Scientist: The surface this nanobody covers on its target, a BrnT family toxin from Gemmatimonadota, is a stretch of strands bordered by loops and helical residues.

The target is: MSRVFVDDDLLTWEAYASGGKFGGAERPKIIFHCLSDAQRRARFVTHESDEADAEELVHEVPEERLKAMLADSRELD

The starting binder is: QVQLVESGGALVQPGGSLRLSCAASGFTLSDYLTRWYRQAPGKEREWVAGMGPGDGRTSYEDSVKGRFTISRDDARNTVYLQMNSLKPEDTAVYYCNVVGDDEYWGQGTQVTVSS

This is the structural model for those sequences.
């Protein structure tokens, strides 16, 4: 399940929660990928709680929080 | 274990069609961004098409728009690349890519377009 938003540079992003499903004990990630420029690498932030909380966070936080998370994000390897 | 297996690569004449498949196991494919990449000999790997999680928003590299279609069969946990109007410049190894808690890649399938 994902959420679409526009950043301050007018790029369109899609965010979704990932992690825990493969290893159980790993901290979940919130993944960002750019819809308006698909050549950009996916980015992530780690979430301190379990995956269910990460999924809920992605859907419930104000868009400003998603933009802040994106600004602090790192590229996926 | 997370696994991606591409298939469907073949030798085909210009103007022909192929459908590539990427079967996923160990996770639910529709929860993640899936992409097709290709790499021609002596060139860098390039993005071809992508499909987002959930409702599956699609995107395409300009040179394949109108000719290639990415799709997904959730019941079979498989993503496809339908390639029509194939040209010699489409010759490459095609790779399936999934963005989960890391990036995952298949082994690739060879597509050769030649008369």
């Amino acid at each position: 399940m994902s959420r679409v938003f526009v950043d301050d540079d007018l790029l369109t992003w899609e965010a979704y929660a990932s992690g825990g499903k493969f290893g159980g004990a790993e901290r979940p990630k919130i993944i960002f990928h750019c819809l308006s420029d698909a050549q950009r690498r996916a980015r992530f932030v780690t979430h301190e709680s379990d995956e269910a909380d990460a999924e809920e966070l992605v859907h419930e936080v104000p868009e400003e929080r998603l933009k802040a998370m994106l600004a602090d994000s790192r590229e996926l390897d | 274990q997370v696994q991606l297996v591409e298939s469907g690569g073949a030798l085909v004449q210009p103007g022909g069609s192929l459908r590539l498949s990427c079967a996923a196991s160990g996770f639910t494919l529709s929860d993640y961004l899936t992409r097709w990449y290709r790499q021609a000999p002596g060139k860098e790997r390039e993005w071809v098409a992508g499909m987002g999680p959930g409702d599956g928003r699609t995107s395409y590299e300009d040179s394949v728009k109108g000719r290639f279609t990415i799709s997904r069969d959730d019941a079979r946990n498989t993503v496809y690349l339908q390639m029509n109007s194939l040209k010699p410049e489409d010759t490459a190894v095609y790779y399936c890519n999934v963005v989960g808690d890391d990036e995952y890649w298949g082994q690739g399938t060879q597509v050769t377009v030649s008369s």

What holds them together?

Colleague: All structures and outcomes here are computed, with no binder made or measured. Numbering runs sequentially along each chain, not by an antibody scheme. The binder's CDR1 and CDR3 loops make backbone hydrogen bonds to target Y16, S18 and K29, while binder V2, F27 and Y32 gather around target F22.

Scientist: Binder G100, in CDR3, makes a backbone hydrogen bond to target S18. Does G100S leave binding intact?

Colleague: No, it impairs predicted binding, and no reliable pose emerges. Glycine may allow a backbone shape that serine resists.

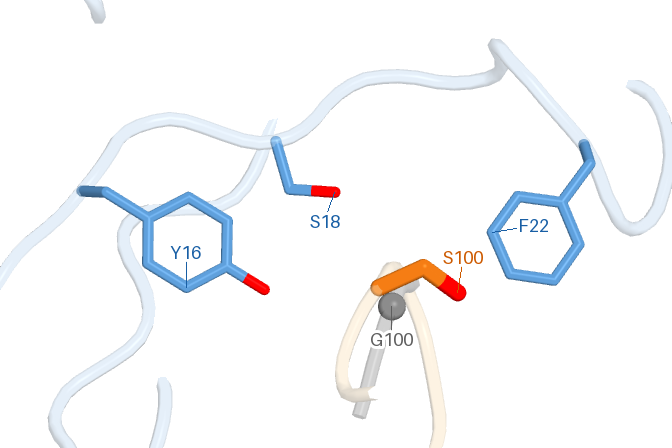
G100S near target Y16, S18 and F22, with the old residue gray, the new orange and the target blue. Each close-up shows one of several predicted models, with close polar atoms joined by dashes; only those that persist from model to model count as bonds in the text.

Scientist: Binder D31, in CDR1, forms a salt bridge with target K21. Is the D31S variant a downgrade from the running best?

Colleague: No, it is predicted to be a lateral move, and is not kept. Its pose is uncertain, but the salt bridge seems dispensable.

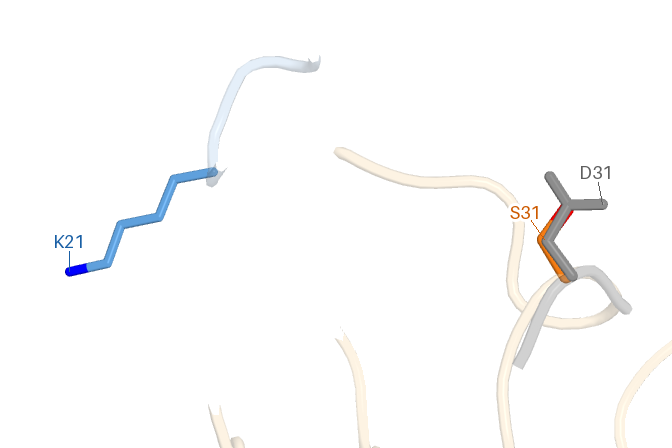
D31S beside target K21.

Scientist: Binder G52, in CDR2, grazes target E14. Does G52Y improve binding?

Colleague: No, modelled binding gets worse. The variant cannot be placed with confidence, perhaps because the ring lacks room.

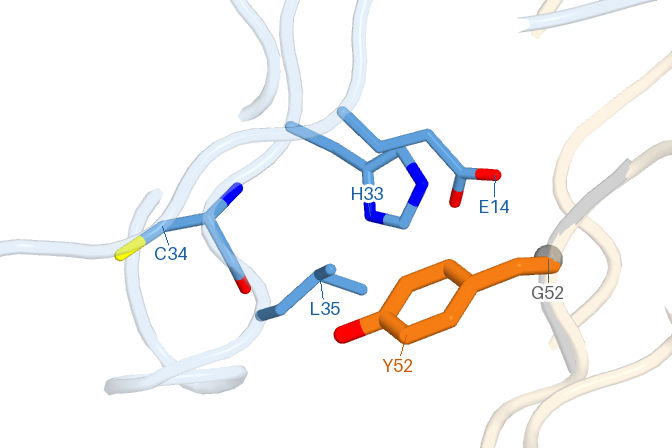
G52Y laid onto the earlier pose, near target E14, H33 and L35.

Scientist: Binder D102, in CDR3, brushes target D77. What does D102S do to the strength of the complex?

Colleague: It is predicted to strengthen it, and joins the running best. Serine only skims target L76, so the gain may come from removing a negative charge near D77.

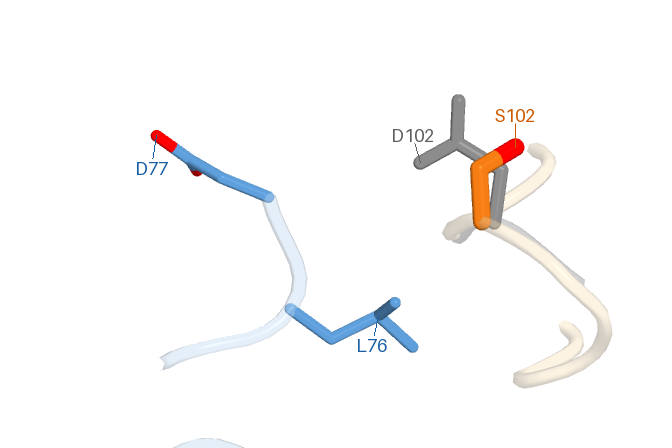
D102S beside target L76 and D77.

Scientist: Binder Y32, in CDR1, rests against target Y16, S18 and F22. Does Y32K leave binding intact?

Colleague: No, predicted binding suffers badly, with no dependable pose. A flexible, charged lysine is probably a poor substitute for a ring among aromatic neighbours.

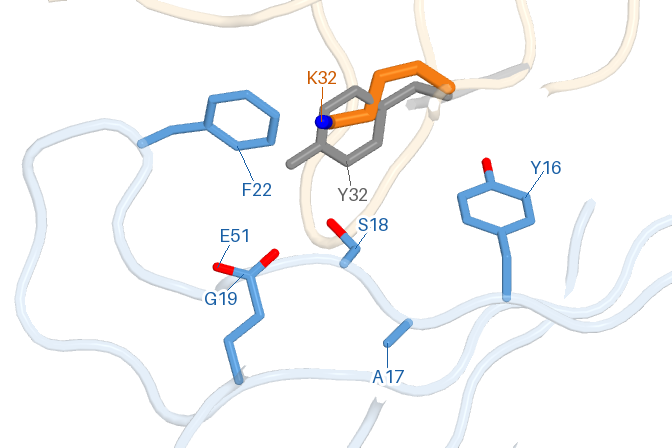
Y32K laid onto the earlier pose, near target Y16, S18 and F22.

Scientist: Binder S102 lightly touches target L76. Should S102I count as a downgrade?

Colleague: Yes, a predicted downgrade, so serine stays. The pose is unresolved, but isoleucine, hydrophobic and branched near the backbone, may suit this loop poorly.

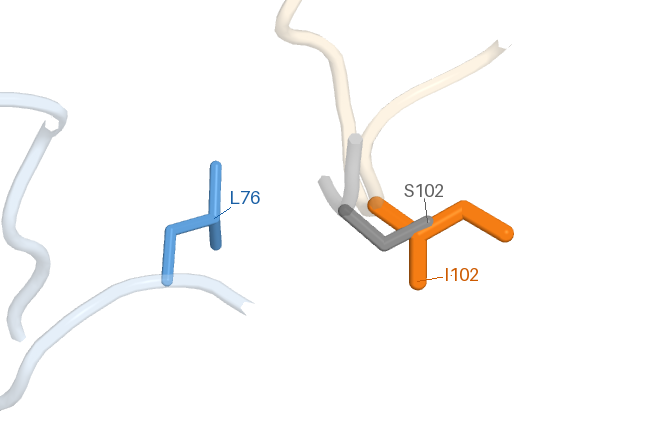
S102I beside target L76.

Scientist: Binder S59, in CDR2, grazes target A38, and binder Y104, in CDR3, leans on target F22. Do S59D and Y104L together improve binding?

Colleague: No, the pair is computed to be roughly neutral, and neither is kept. D59 brushes target L35, L104 still meets F22, and binder D101 gains a hydrogen bond to target G20's backbone. The replacements' separate effects are unknown.

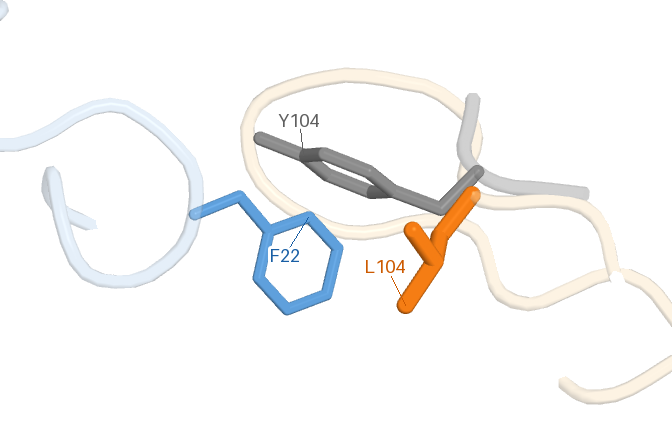
Y104L beside target F22.

Scientist: Binder G52 still makes only faint contact with target E14. What does G52S do to the complex?

Colleague: It strengthens it in the predictions, and is carried forward. Serine hydrogen bonds to E14, although binder P53 loses its packing there. A small hydroxyl donor probably reaches the carboxylate without crowding it.

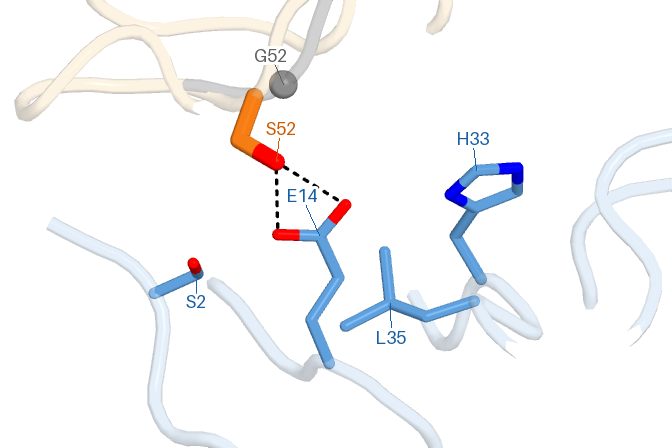
G52S among target S2, E14, H33 and L35.

Scientist: Given that bond from binder S52 to target E14, does S52K leave binding intact?

Colleague: No, it severely impairs modelled binding, leaving no trustworthy pose. Lysine's charge complements E14, but its long chain may not fit.

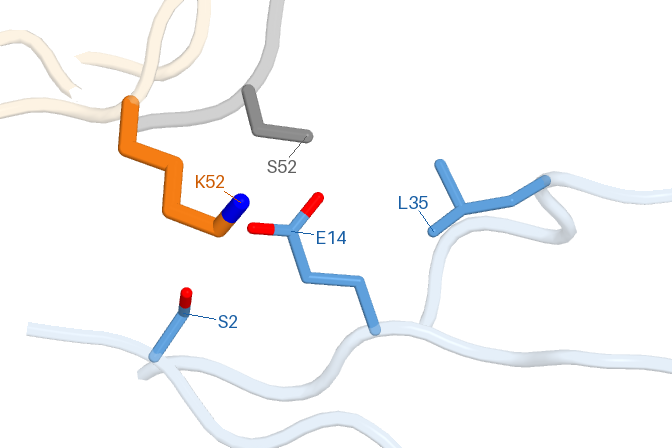
S52K near target S2, E14 and L35.

Scientist: Is S52L, replacing the same partner of target E14, a downgrade?

Colleague: Yes, a large predicted one, again without a reliable pose. Leucine's side chain cannot hydrogen bond, and together with tyrosine and lysine it suggests that space is limited. Serine stays.

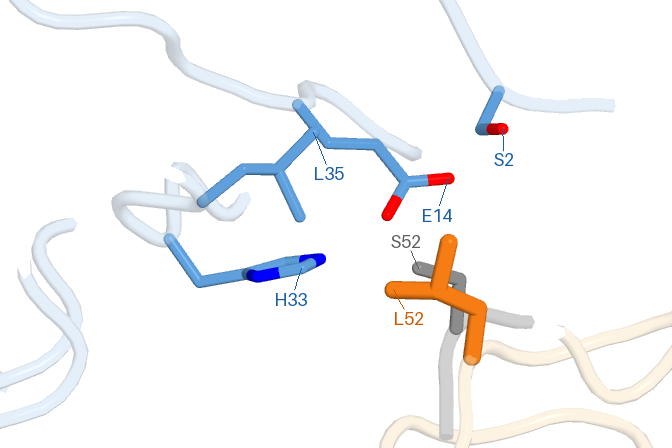
S52L among target S2, E14, H33 and L35.

Scientist: Binder D101, in CDR3, makes backbone hydrogen bonds to target S18 and K29, and lies near the similarly charged target E26. Does D101R improve binding?

Colleague: No, expected binding is far worse, and the pose is uncertain. Any attraction to E26 may be outweighed by arginine's bulk and its positive charge beside K29.

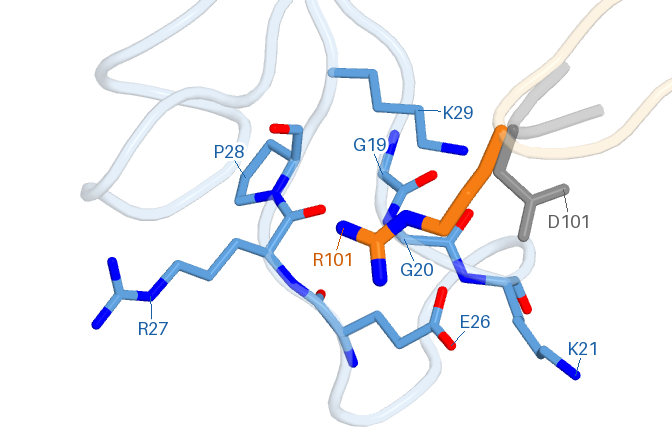
D101R laid onto the earlier pose, near target K21, E26 and K29.

Scientist: Binder L33, in CDR1, lies against target Y16 and H33, with a backbone hydrogen bond to Y16. Binder S102 skims target L76 and D77. What do L33V and S102H together do to the complex?

Colleague: They are predicted to strengthen it, and both enter the running best. Valine preserves leucine's contacts and histidine settles against D77, while binder W47 loses packing with target Q39. A polar ring may suit that acidic neighbour, but neither replacement can be credited alone.

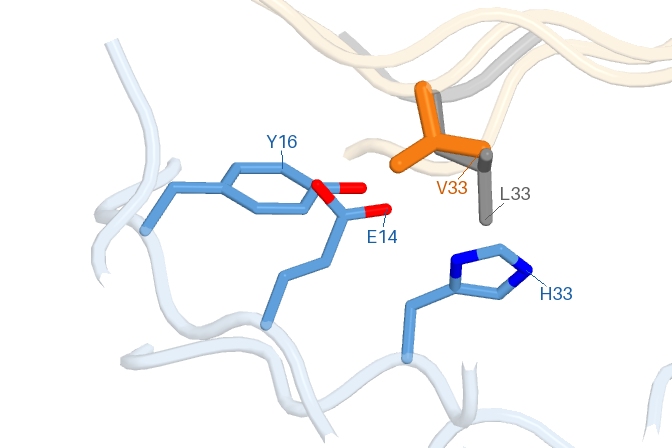
L33V near target E14, Y16 and H33.

Scientist: Binder D31 now just grazes target Y16. Does D31M leave binding intact?

Colleague: Yes, predicted binding is essentially untouched, and aspartate stays. Methionine only brushes target Y16 and E51. As with serine, this suggests a peripheral position.

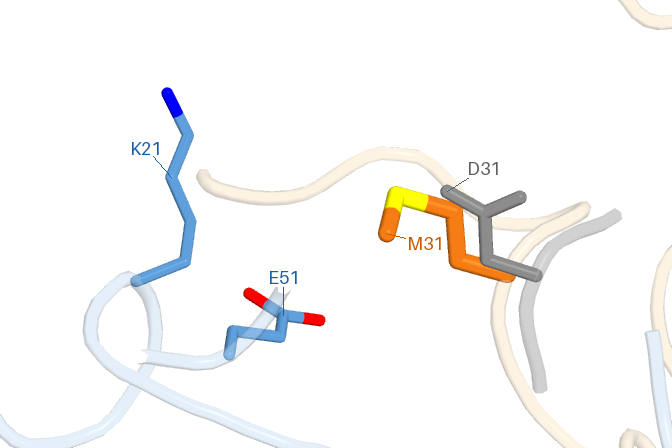
D31M near target K21 and E51.

Scientist: Binder Y32 still sits against target Y16, S18 and F22. Should we consider Y32G a downgrade?

Colleague: Yes, a computed downgrade. Glycine retains only faint contact with Y16. Elsewhere, binder R57 loses its salt bridge to target E14, binder D101 nears target E26, and binder E103 gains a salt bridge to target R41. As with lysine, losing the ring's packing is the likely cost.

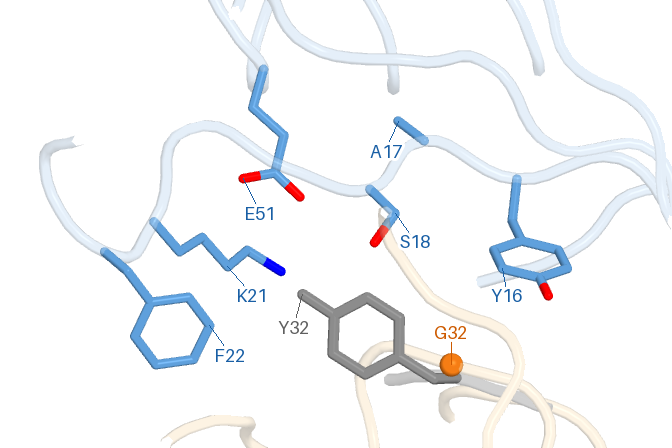
Y32G near target Y16, S18 and F22.

Scientist: Binder D101 has its backbone bonds to target S18 and K29 and also presses on target F22. Does D101N improve binding?

Colleague: No, modelled binding becomes much worse, with no dependable pose. Asparagine is nearly the same size but neutral, so this and arginine both suggest that the negative charge matters, perhaps because K29 is close. Backbone bonds alone do not explain it.

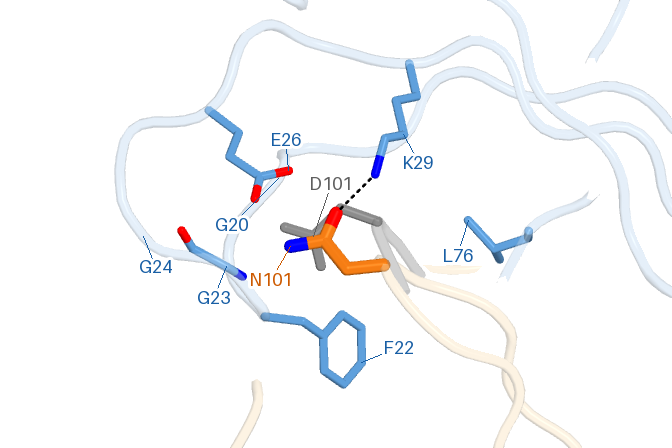
D101N near target F22, E26 and K29.

Scientist: Binder Y104 rests on target F22 and hydrogen bonds to its backbone. What does Y104V do to the strength of the complex?

Colleague: It is predicted to strengthen it, and is kept. Valine gives up the hydrogen bond but still meets F22, which binder H102 now contacts too. A compact side chain may let the loop close around that ring. Leucine showed no such gain, but it came with S59D and before H102.

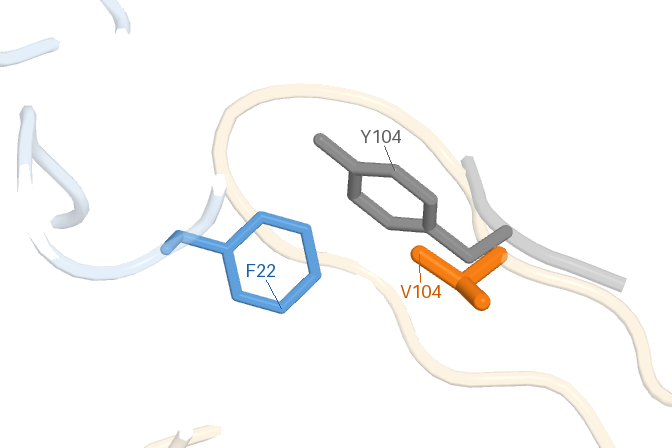
Y104V beside target F22.

Scientist: Which design comes out best overall?

Colleague: The one carrying L33V, G52S, D102H and Y104V relative to the start. Its predicted binding is far better than the starting binder's, with moderate confidence in the modelled interface.

Its sequence is: QVQLVESGGALVQPGGSLRLSCAASGFTLSDYVTRWYRQAPGKEREWVAGMSPGDGRTSYEDSVKGRFTISRDDARNTVYLQMNSLKPEDTAVYYCNVVGDHEVWGQGTQVTVSS

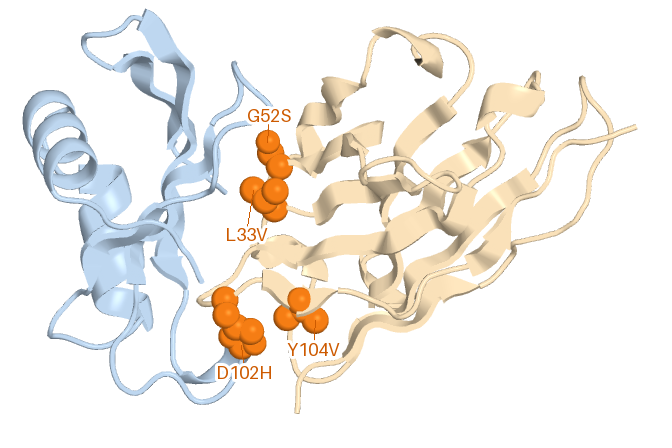
The final complex, with the target pale blue, the binder pale orange and the changed side chains as orange spheres.

Scientist: So what does this target want from a binder?

Colleague: The predictions favor backbone hydrogen bonds from binder V33, V99 and D101 to the target's strands, plus close packing around target F22 by binder V2, F27, Y32, D101, H102 and V104.

On the binder, they favor an aromatic ring at 32, glycine at 100, aspartate at 101 and a compact hydrophobic residue at 104. Position 52 suits a small hydrogen bond donor facing target E14, which binder R57 also engages through a salt bridge. Position 102 takes serine or, alongside V33, histidine, while 31 tolerates change.

They argue against bulk at 52, aspartate or isoleucine at 102, removing the ring at 32, and neutralizing or reversing the charge at 101, even when a nearby target charge makes the replacement look attractive.